A tyrosine near the N-terminus of the Mobiluncus head decoration protein is the landmark of this site, ringed by side chains of a 68-residue minibinder. The structures and binding outcomes described here all come from prediction, not measurement.

Target: MPIYEPVEQVELTEKLPAWVYFDERRDRDTITIKTAGLTREADGRIKAGAALVQDTDGAYKAAPAGTSEKPTIAAGLLLFDVYAPEGASTVPGVLFTRGTVAKTMPKLTANVALPATIRVK

Starting binder: SYPVERLREIAKNQPGTMQGFRVPPKDYDELLALAKGNILTLDLPDGSIAFIIFEKKKKVVWVKRIRQ

Predicted starting complex, target first:
Amino acid sequence: MPIYEPVEQVELTEKLPAWVYFDERRDRDTITIKTAGLTREADGRIKAGAALVQDTDGAYKAAPAGTSEKPTIAAGLLLFDVYAPEGASTVPGVLFTRGTVAKTMPKLTANVALPATIRVK
Amino acid sequence: SYPVERLREIAKNQPGTMQGFRVPPKDYDELLALAKGNILTLDLPDGSIAFIIFEKKKKVVWVKRIRQ
């Protein structure tokens, strides 16, 4: 018998997204992500590739749009899809900060730039 | 605590999925009291981290393991 009654399961891959050619990190950069401002799919998923910046409390949030004169520099990209249960203000995830991505990567918010540690090939 | 040990055991057997569990209200309240905001973090023996995310509407806890 299960220890607690399971009610639902969400399949989340730990395989790198197809648009990540190379991830230089040896260890995972595990972060807390504020869900406000991120696009939730109908099933509650937040898709890998979301650009994130660190908030003043150390958690990460959606990179806000910048301007052409002062673009927002992302701290990194969400590496794997995450599931945000309804009403959850934060969820854990993995930050991609260094490596190489394909030109087919998800589109960034207006005037959001990748950090210098992420190269587009 | 006993609810924490139950969740740790669940997390040890969870390969890359996120599973919701209905818990008795007493256990839910006990677990939530240990949380920081809506997340409770449990270290696992293999060096991975289990995250318990609280869904208030349905009194469900979600278990996700992230390897370091």

That tyrosine is target Y4. The binder's first strand pairs with target residues 5 to 10, while its other strands face target Y83, P85, P92 and T30. Swaps always name binder residues, and each variant is compared with the parent, the best design so far.

## Along the first strand

Is the M18A+F21Y+V23I variant predicted to be a stronger binder? No, a weaker one. Binder A18 keeps its backbone bond to target V10 but cannot reach target P85 as methionine did. Binder Y21 and I23 still touch target Y4. The shorter side chain at 18 may be the cost, though no swap is isolated.

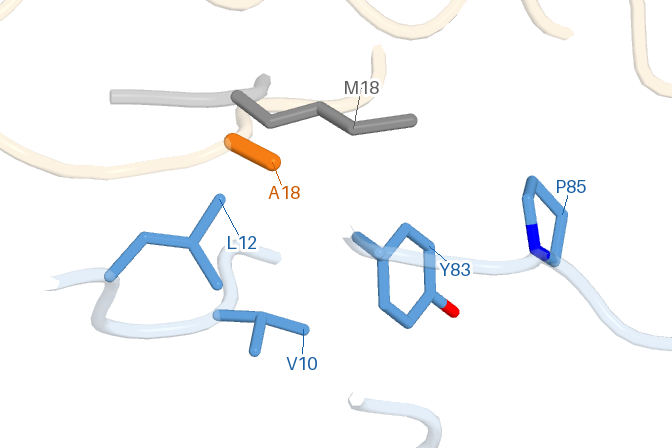
M18A near target V10, L12, Y83 and P85, with the old side chain gray, the new one orange and target residues blue. Here and below, any dashes link polar atoms that lie close in one sampled model; the text goes by what most predictions agree on, which may be fewer bonds.

## Helix, loop and sheet

Is P3S+G16M+F51I+K64M predicted to bind the target more tightly than the parent? No; binding is far weaker. The model cannot place it reliably. In the parent, F51 rests on target T30 and P92, and K64 on target L12, while P3 and G16 are peripheral. Which swap matters is unclear.

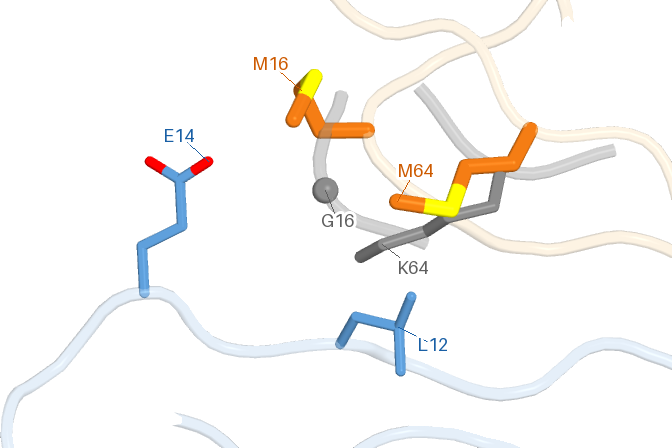
G16M and K64M beside target L12 and E14.

## An acid at 16

Is the binder predicted to be worse after G16D? No, it binds about the same. Glycine in this loop only grazes target L12 and E14, and aspartate only grazes target E11, L12 and T13. The position seems to have room for a small charged group.

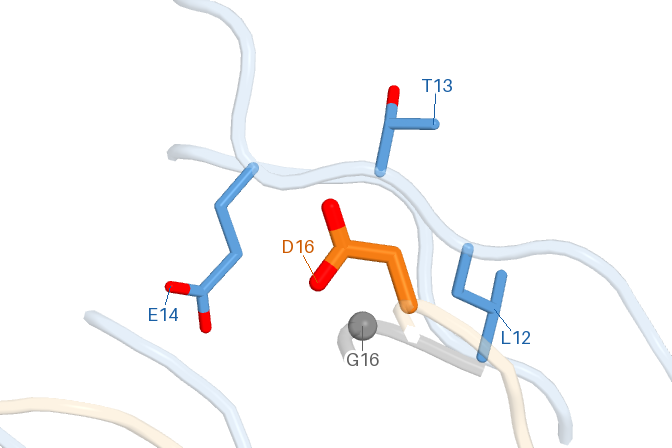
G16D near target L12, T13 and E14.

## Positions 13, 17 and 55

If N13G+T17V+E55D went in, would the modelled complex be more or less stable? Much more stable, and this becomes the parent. Binder G13 makes no steady contact, and V17 meets target Q9 as threonine did. On the third strand, E55 only skimmed the target, whereas the shorter D55 touches target P85 and hydrogen-bonds to the backbone of target G87. Binder K56 also bonds to that glycine. This new anchor plausibly explains the gain, though the swaps arrive together.

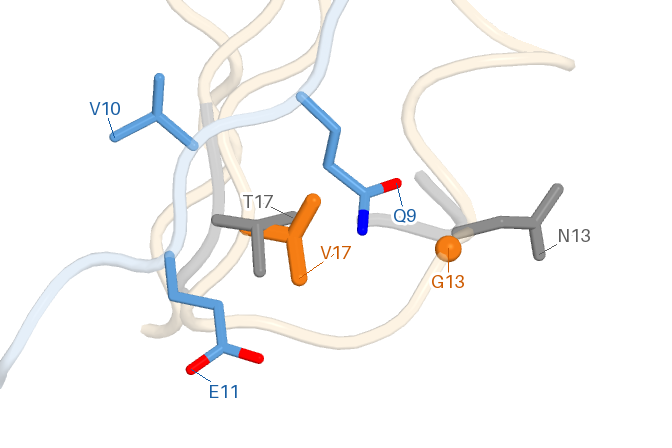
T17V and N13G, with target Q9, V10 and E11.

## A methyl at 20

Is the G20A variant a stronger predicted binder? Yes, stronger, and it is carried forward. Alanine keeps the backbone bonds to target V7 and E8 and adds a methyl against the latter, which also gains a salt bridge with binder K58. Alanine is less flexible than glycine, so it may steady the paired strand.

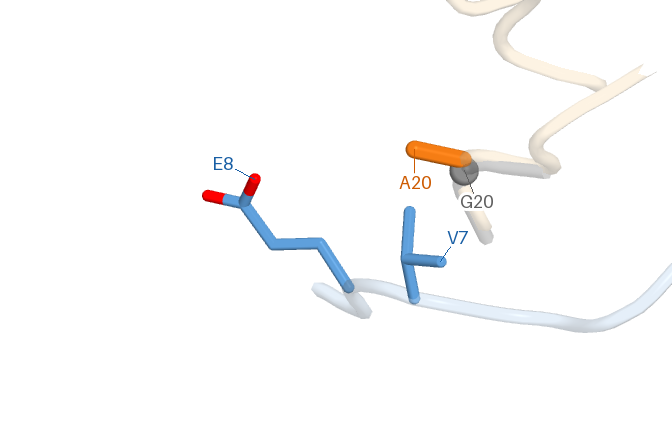
G20A opposite target V7 and E8.

## Positions 18, 20 and 51

Is M18L+A20G+F51Q expected to bind more tightly than the parent? No; binding is far weaker. Branched binder L18 loses methionine's side-chain contacts with target V10 and P85, G20 gives up the methyl, and polar Q51 loses target T30. Each swap removes packing, so the cost may be shared.

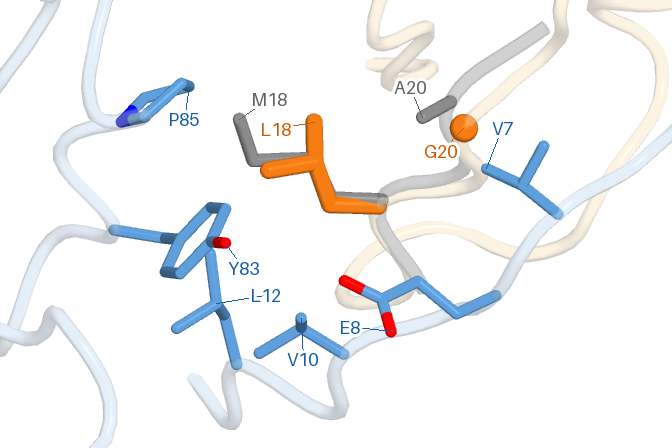
M18L and A20G with target V7, E8, V10, L12, Y83 and P85.

## Nonpolar exchanges

Is the binder predicted to be worse after L7I+G16F+F51L? Yes, much worse. In the first helix, I7 still touches target Y4. However, binder F16 lacks the backbone bond that glycine makes to target L12 in this parent, and L51 reaches target P92 but not T30. Either loss could contribute.

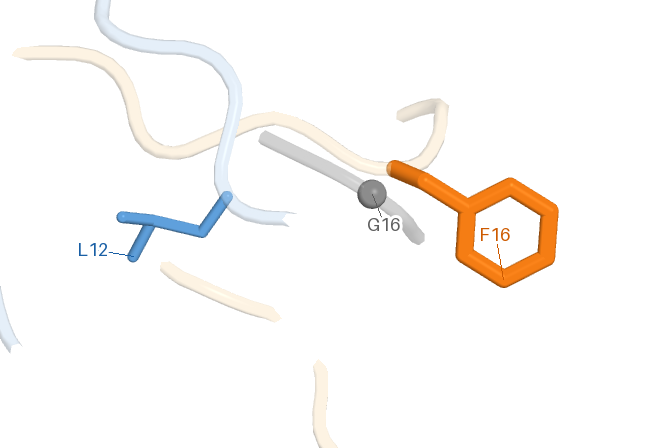
G16F beside target L12.

## Tryptophan at 51

With F51W, would the modelled complex be more or less stable? Less stable. The larger ring keeps target T30 and P92 and adds G93, but binder N38 loses its hydrogen bond to target S89 and its packing against target T90. The bulk may disturb neighbouring contacts.

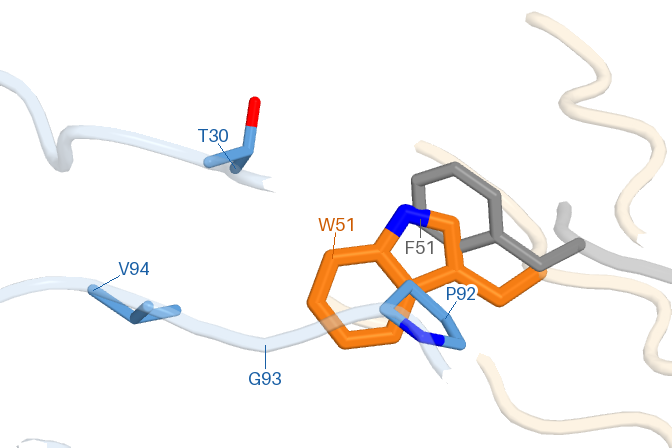
F51W against target T30, P92, G93 and V94.

## The second strand and a turn

Is I39L+D43P+K56T+K58R predicted to be a stronger binder? Yes, stronger, and it becomes the parent. Binder L39 trades target T90 and V91 for T32. Binder T56 adds a second hydrogen bond to the backbone of target G87, as a hydroxyl can, while R58 keeps the salt bridge to target E8. Binder P43 makes no steady contact. The extra bond may help, but no swap earns the credit alone.

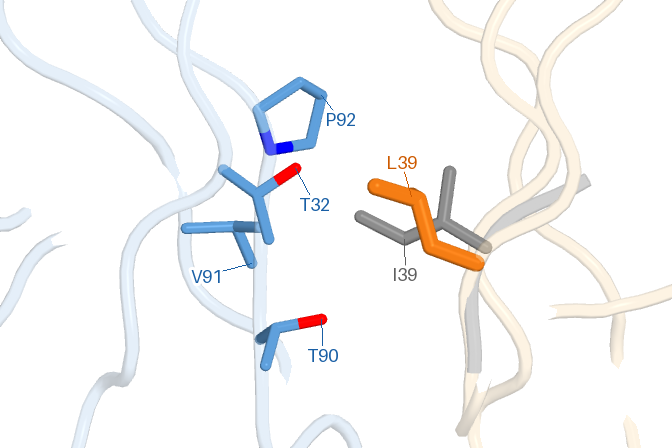
I39L among target T32, T90, V91 and P92.

## Rings across the sheet

Is F51W+D55F+K57H+I66Y predicted to bind more tightly than the parent? No; binding is far weaker, with no dependable placement. In the parent, F51 and I66 share target T30 and P92, while D55 and K57 meet target G87. Larger rings may crowd both patches.

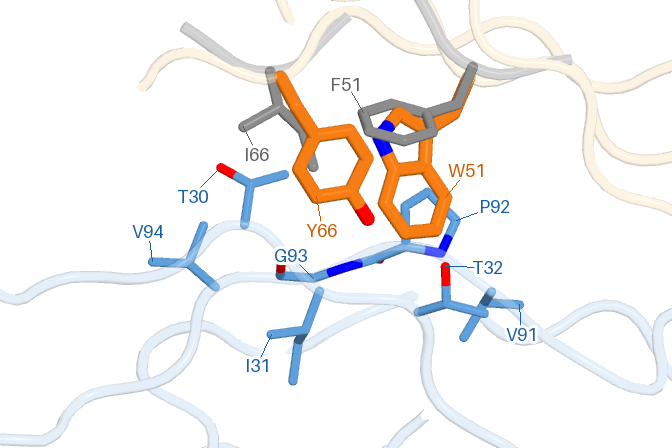
I66Y and F51W laid onto the parent's pose, near target T30, T32, P92 and G93.

## Serine at 55

Is the binder predicted to be worse after D55S? Yes, far worse. Aspartate sits against target G87, whereas serine merely brushes target P85 and E86, and binder T56 loses both bonds to that glycine. Since glutamate also made little contact, aspartate's particular length and carboxylate may be what holds this turn in place.

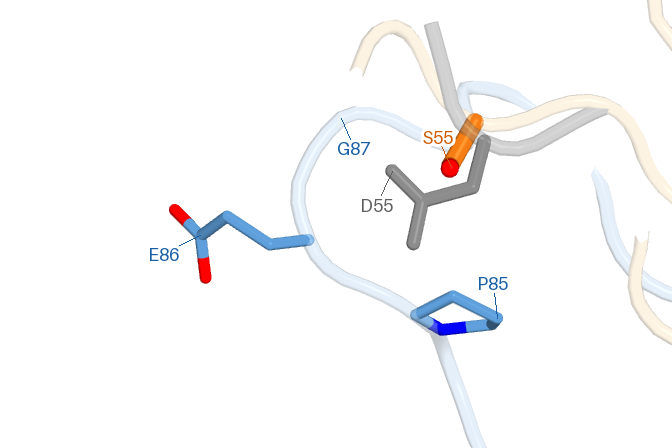
D55S near target P85, E86 and G87.

## Positions 21, 22 and 51

If F21A+R22N+F51Q went in, would the modelled complex be more or less stable? Much less stable. Binder F21 spans target Y4, E5 and P6, but alanine reaches only the tyrosine. The backbone bond from binder position 22 slips from target E5 to Y4, and Q51 again loses target T30. Removing two aromatic rings probably loosens separate patches.

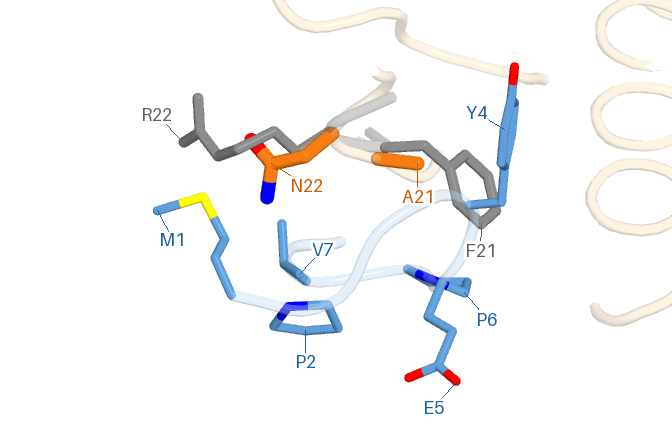
R22N and F21A along target M1, P2 and Y4 to V7.

## The first strand and position 38

Is G16P+V17S+Q19L+N38G a stronger predicted binder? No, it is weaker. Binder P16, with no backbone NH, loses the bond to target L12. Binder S17 has little hold on target Q9, and L19 loses target P6. Binder G38 keeps a backbone bond to target T90 but lacks asparagine's side-chain bonds to target S89 and T90. Any of these could matter.

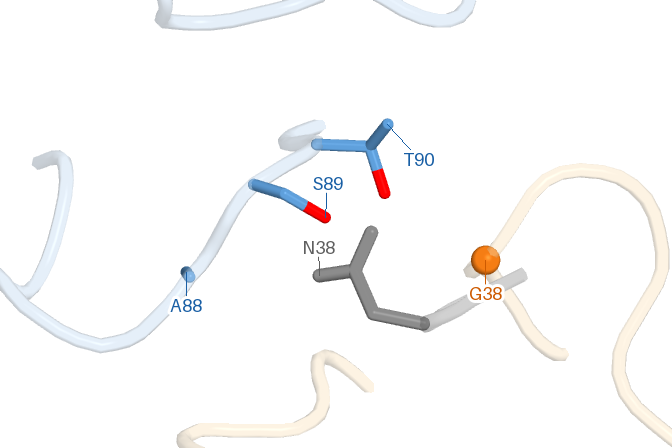
N38G beside target A88, S89 and T90.

## Positions 39, 53 and 64

Is L39V+I53R+K64P expected to bind more tightly than the parent? No; binding is far weaker, and the binder shifts position. Binder R53 leaves target P92, pairing with target E86 but approaching the like charge of target R40. Binder V39 loses target T32, and P64 loses target L12 and P92. A buried charge and a proline within a strand are both plausible causes.

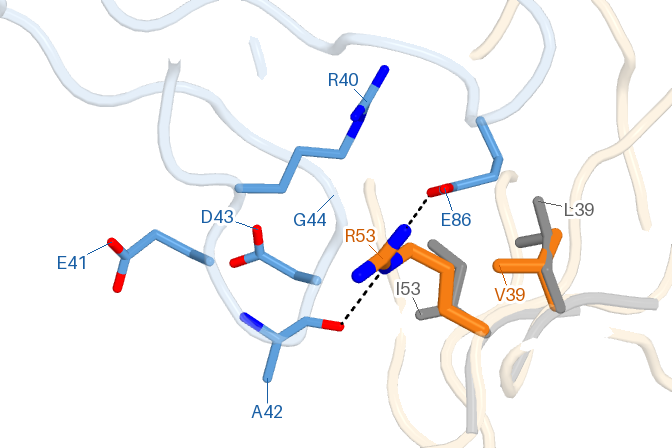
I53R and L39V near target R40, A42, G44 and E86, with the old binder laid onto the new pose.

## Positions 16, 20 and 24

Is the binder predicted to be worse after G16H+A20Y+P24L? Yes, much worse, and its docking is uncertain. In the parent, G16 and A20 bond to the target's backbone, while P24 touches target P2 and Y4. Tyrosine may be too bulky for the strand pairing, though that is untested alone.

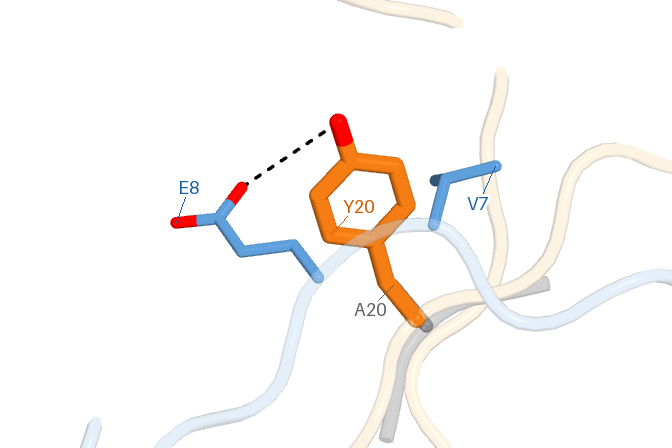
A20Y opposite target V7 and E8.

## Positions 21, 55 and 66

With F21K+D55Y+I66L, would the modelled complex be more or less stable? Far less stable, with no trustworthy arrangement. The swaps replace the ring beside target Y4, the aspartate at target G87 and the isoleucine over target P92, so several footholds may go at once.

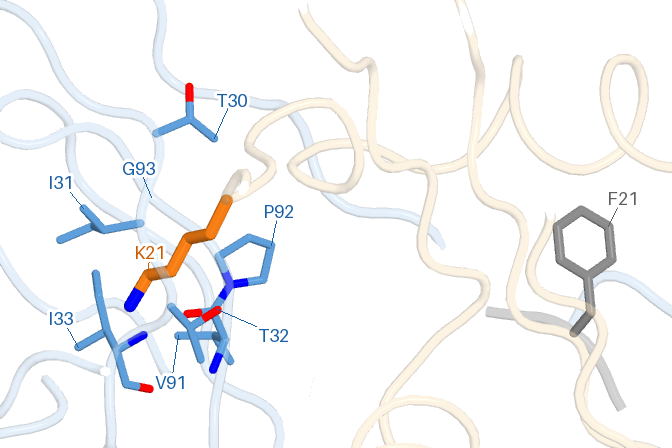
F21K laid onto the parent's pose, with target T30 to I33 and V91 to G93.

## Positions 10, 20, 53 and 54

Is I10L+A20D+I53F+F54M predicted to be a stronger binder? No, far weaker, and no convincing complex emerges. Binder I10 and F54 are marginal in the parent. Binder D20 would put an acid beside target E8, and F53 might crowd target P92, but neither idea can be checked against new contacts.

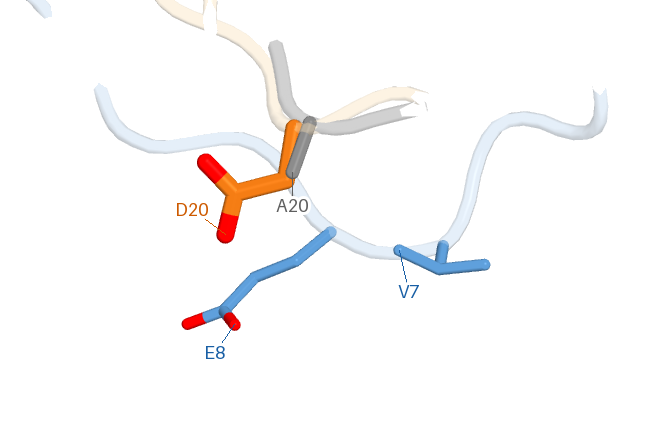
A20D laid onto the parent's pose, beside target V7 and E8.

## Positions 20, 21 and 60

Is A20G+F21N+V60M predicted to bind more tightly than the parent? No; binding is far weaker. Binder G20 keeps its backbone bonds and M60 gains target V7, but small, polar N21 loses target Y4 and hardly meets target E5 and P6. Losing the ring, perhaps with the methyl at 20, likely outweighs the new contact.

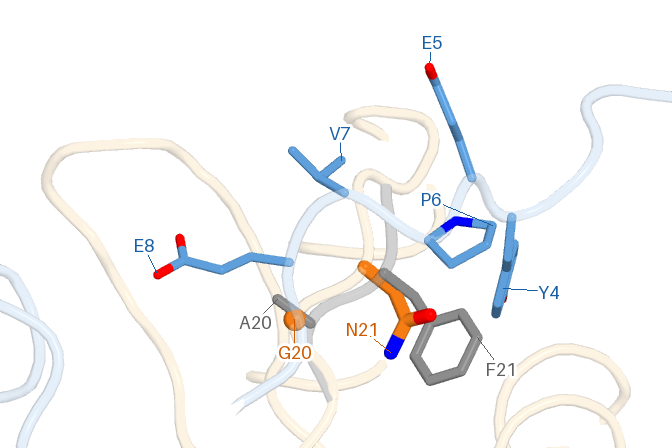
A20G and F21N along target Y4 to E8.

## What the target asks for

The best design carries N13G+T17V+E55D, G20A and I39L+D43P+K56T+K58R. It is predicted to bind far better than the start, with a confidently modelled interface.

Final binder: SYPVERLREIAKGQPGVMQAFRVPPKDYDELLALAKGNLLTLPLPDGSIAFIIFDTKRKVVWVKRIRQ

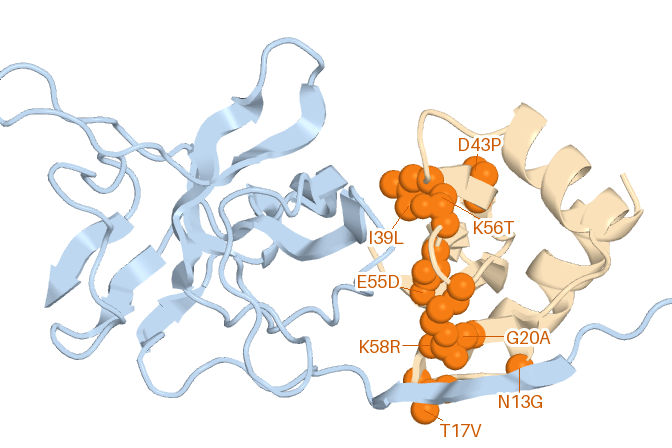
The final complex, target pale blue and binder pale orange, with side chains that differ from the start as orange spheres.

The predictions favor an intact strand pairing through binder positions 18, 20 and 22, with alanine preferred to glycine at 20. Less directly, they favor long, flexible binder M18 against target V10, L12 and Y83, and aromatic binder F21 beside target Y4, which binder D27 hydrogen-bonds.

At target G87, they favor binder D55, with T56 bonding to the target's backbone. Binder N38 supplies polar bonds to target S89 and T90, and a positive charge at binder 58 complements target E8. The surface around target T30 and P92 suits nonpolar binder F51, I53 and I66.

The clearest swaps to avoid are D55S and F51W, each predicted to weaken binding alone. Combined swaps also argue against bulk or an acid at binder 20, losing the ring at 21, arginine at 53 and proline at 64.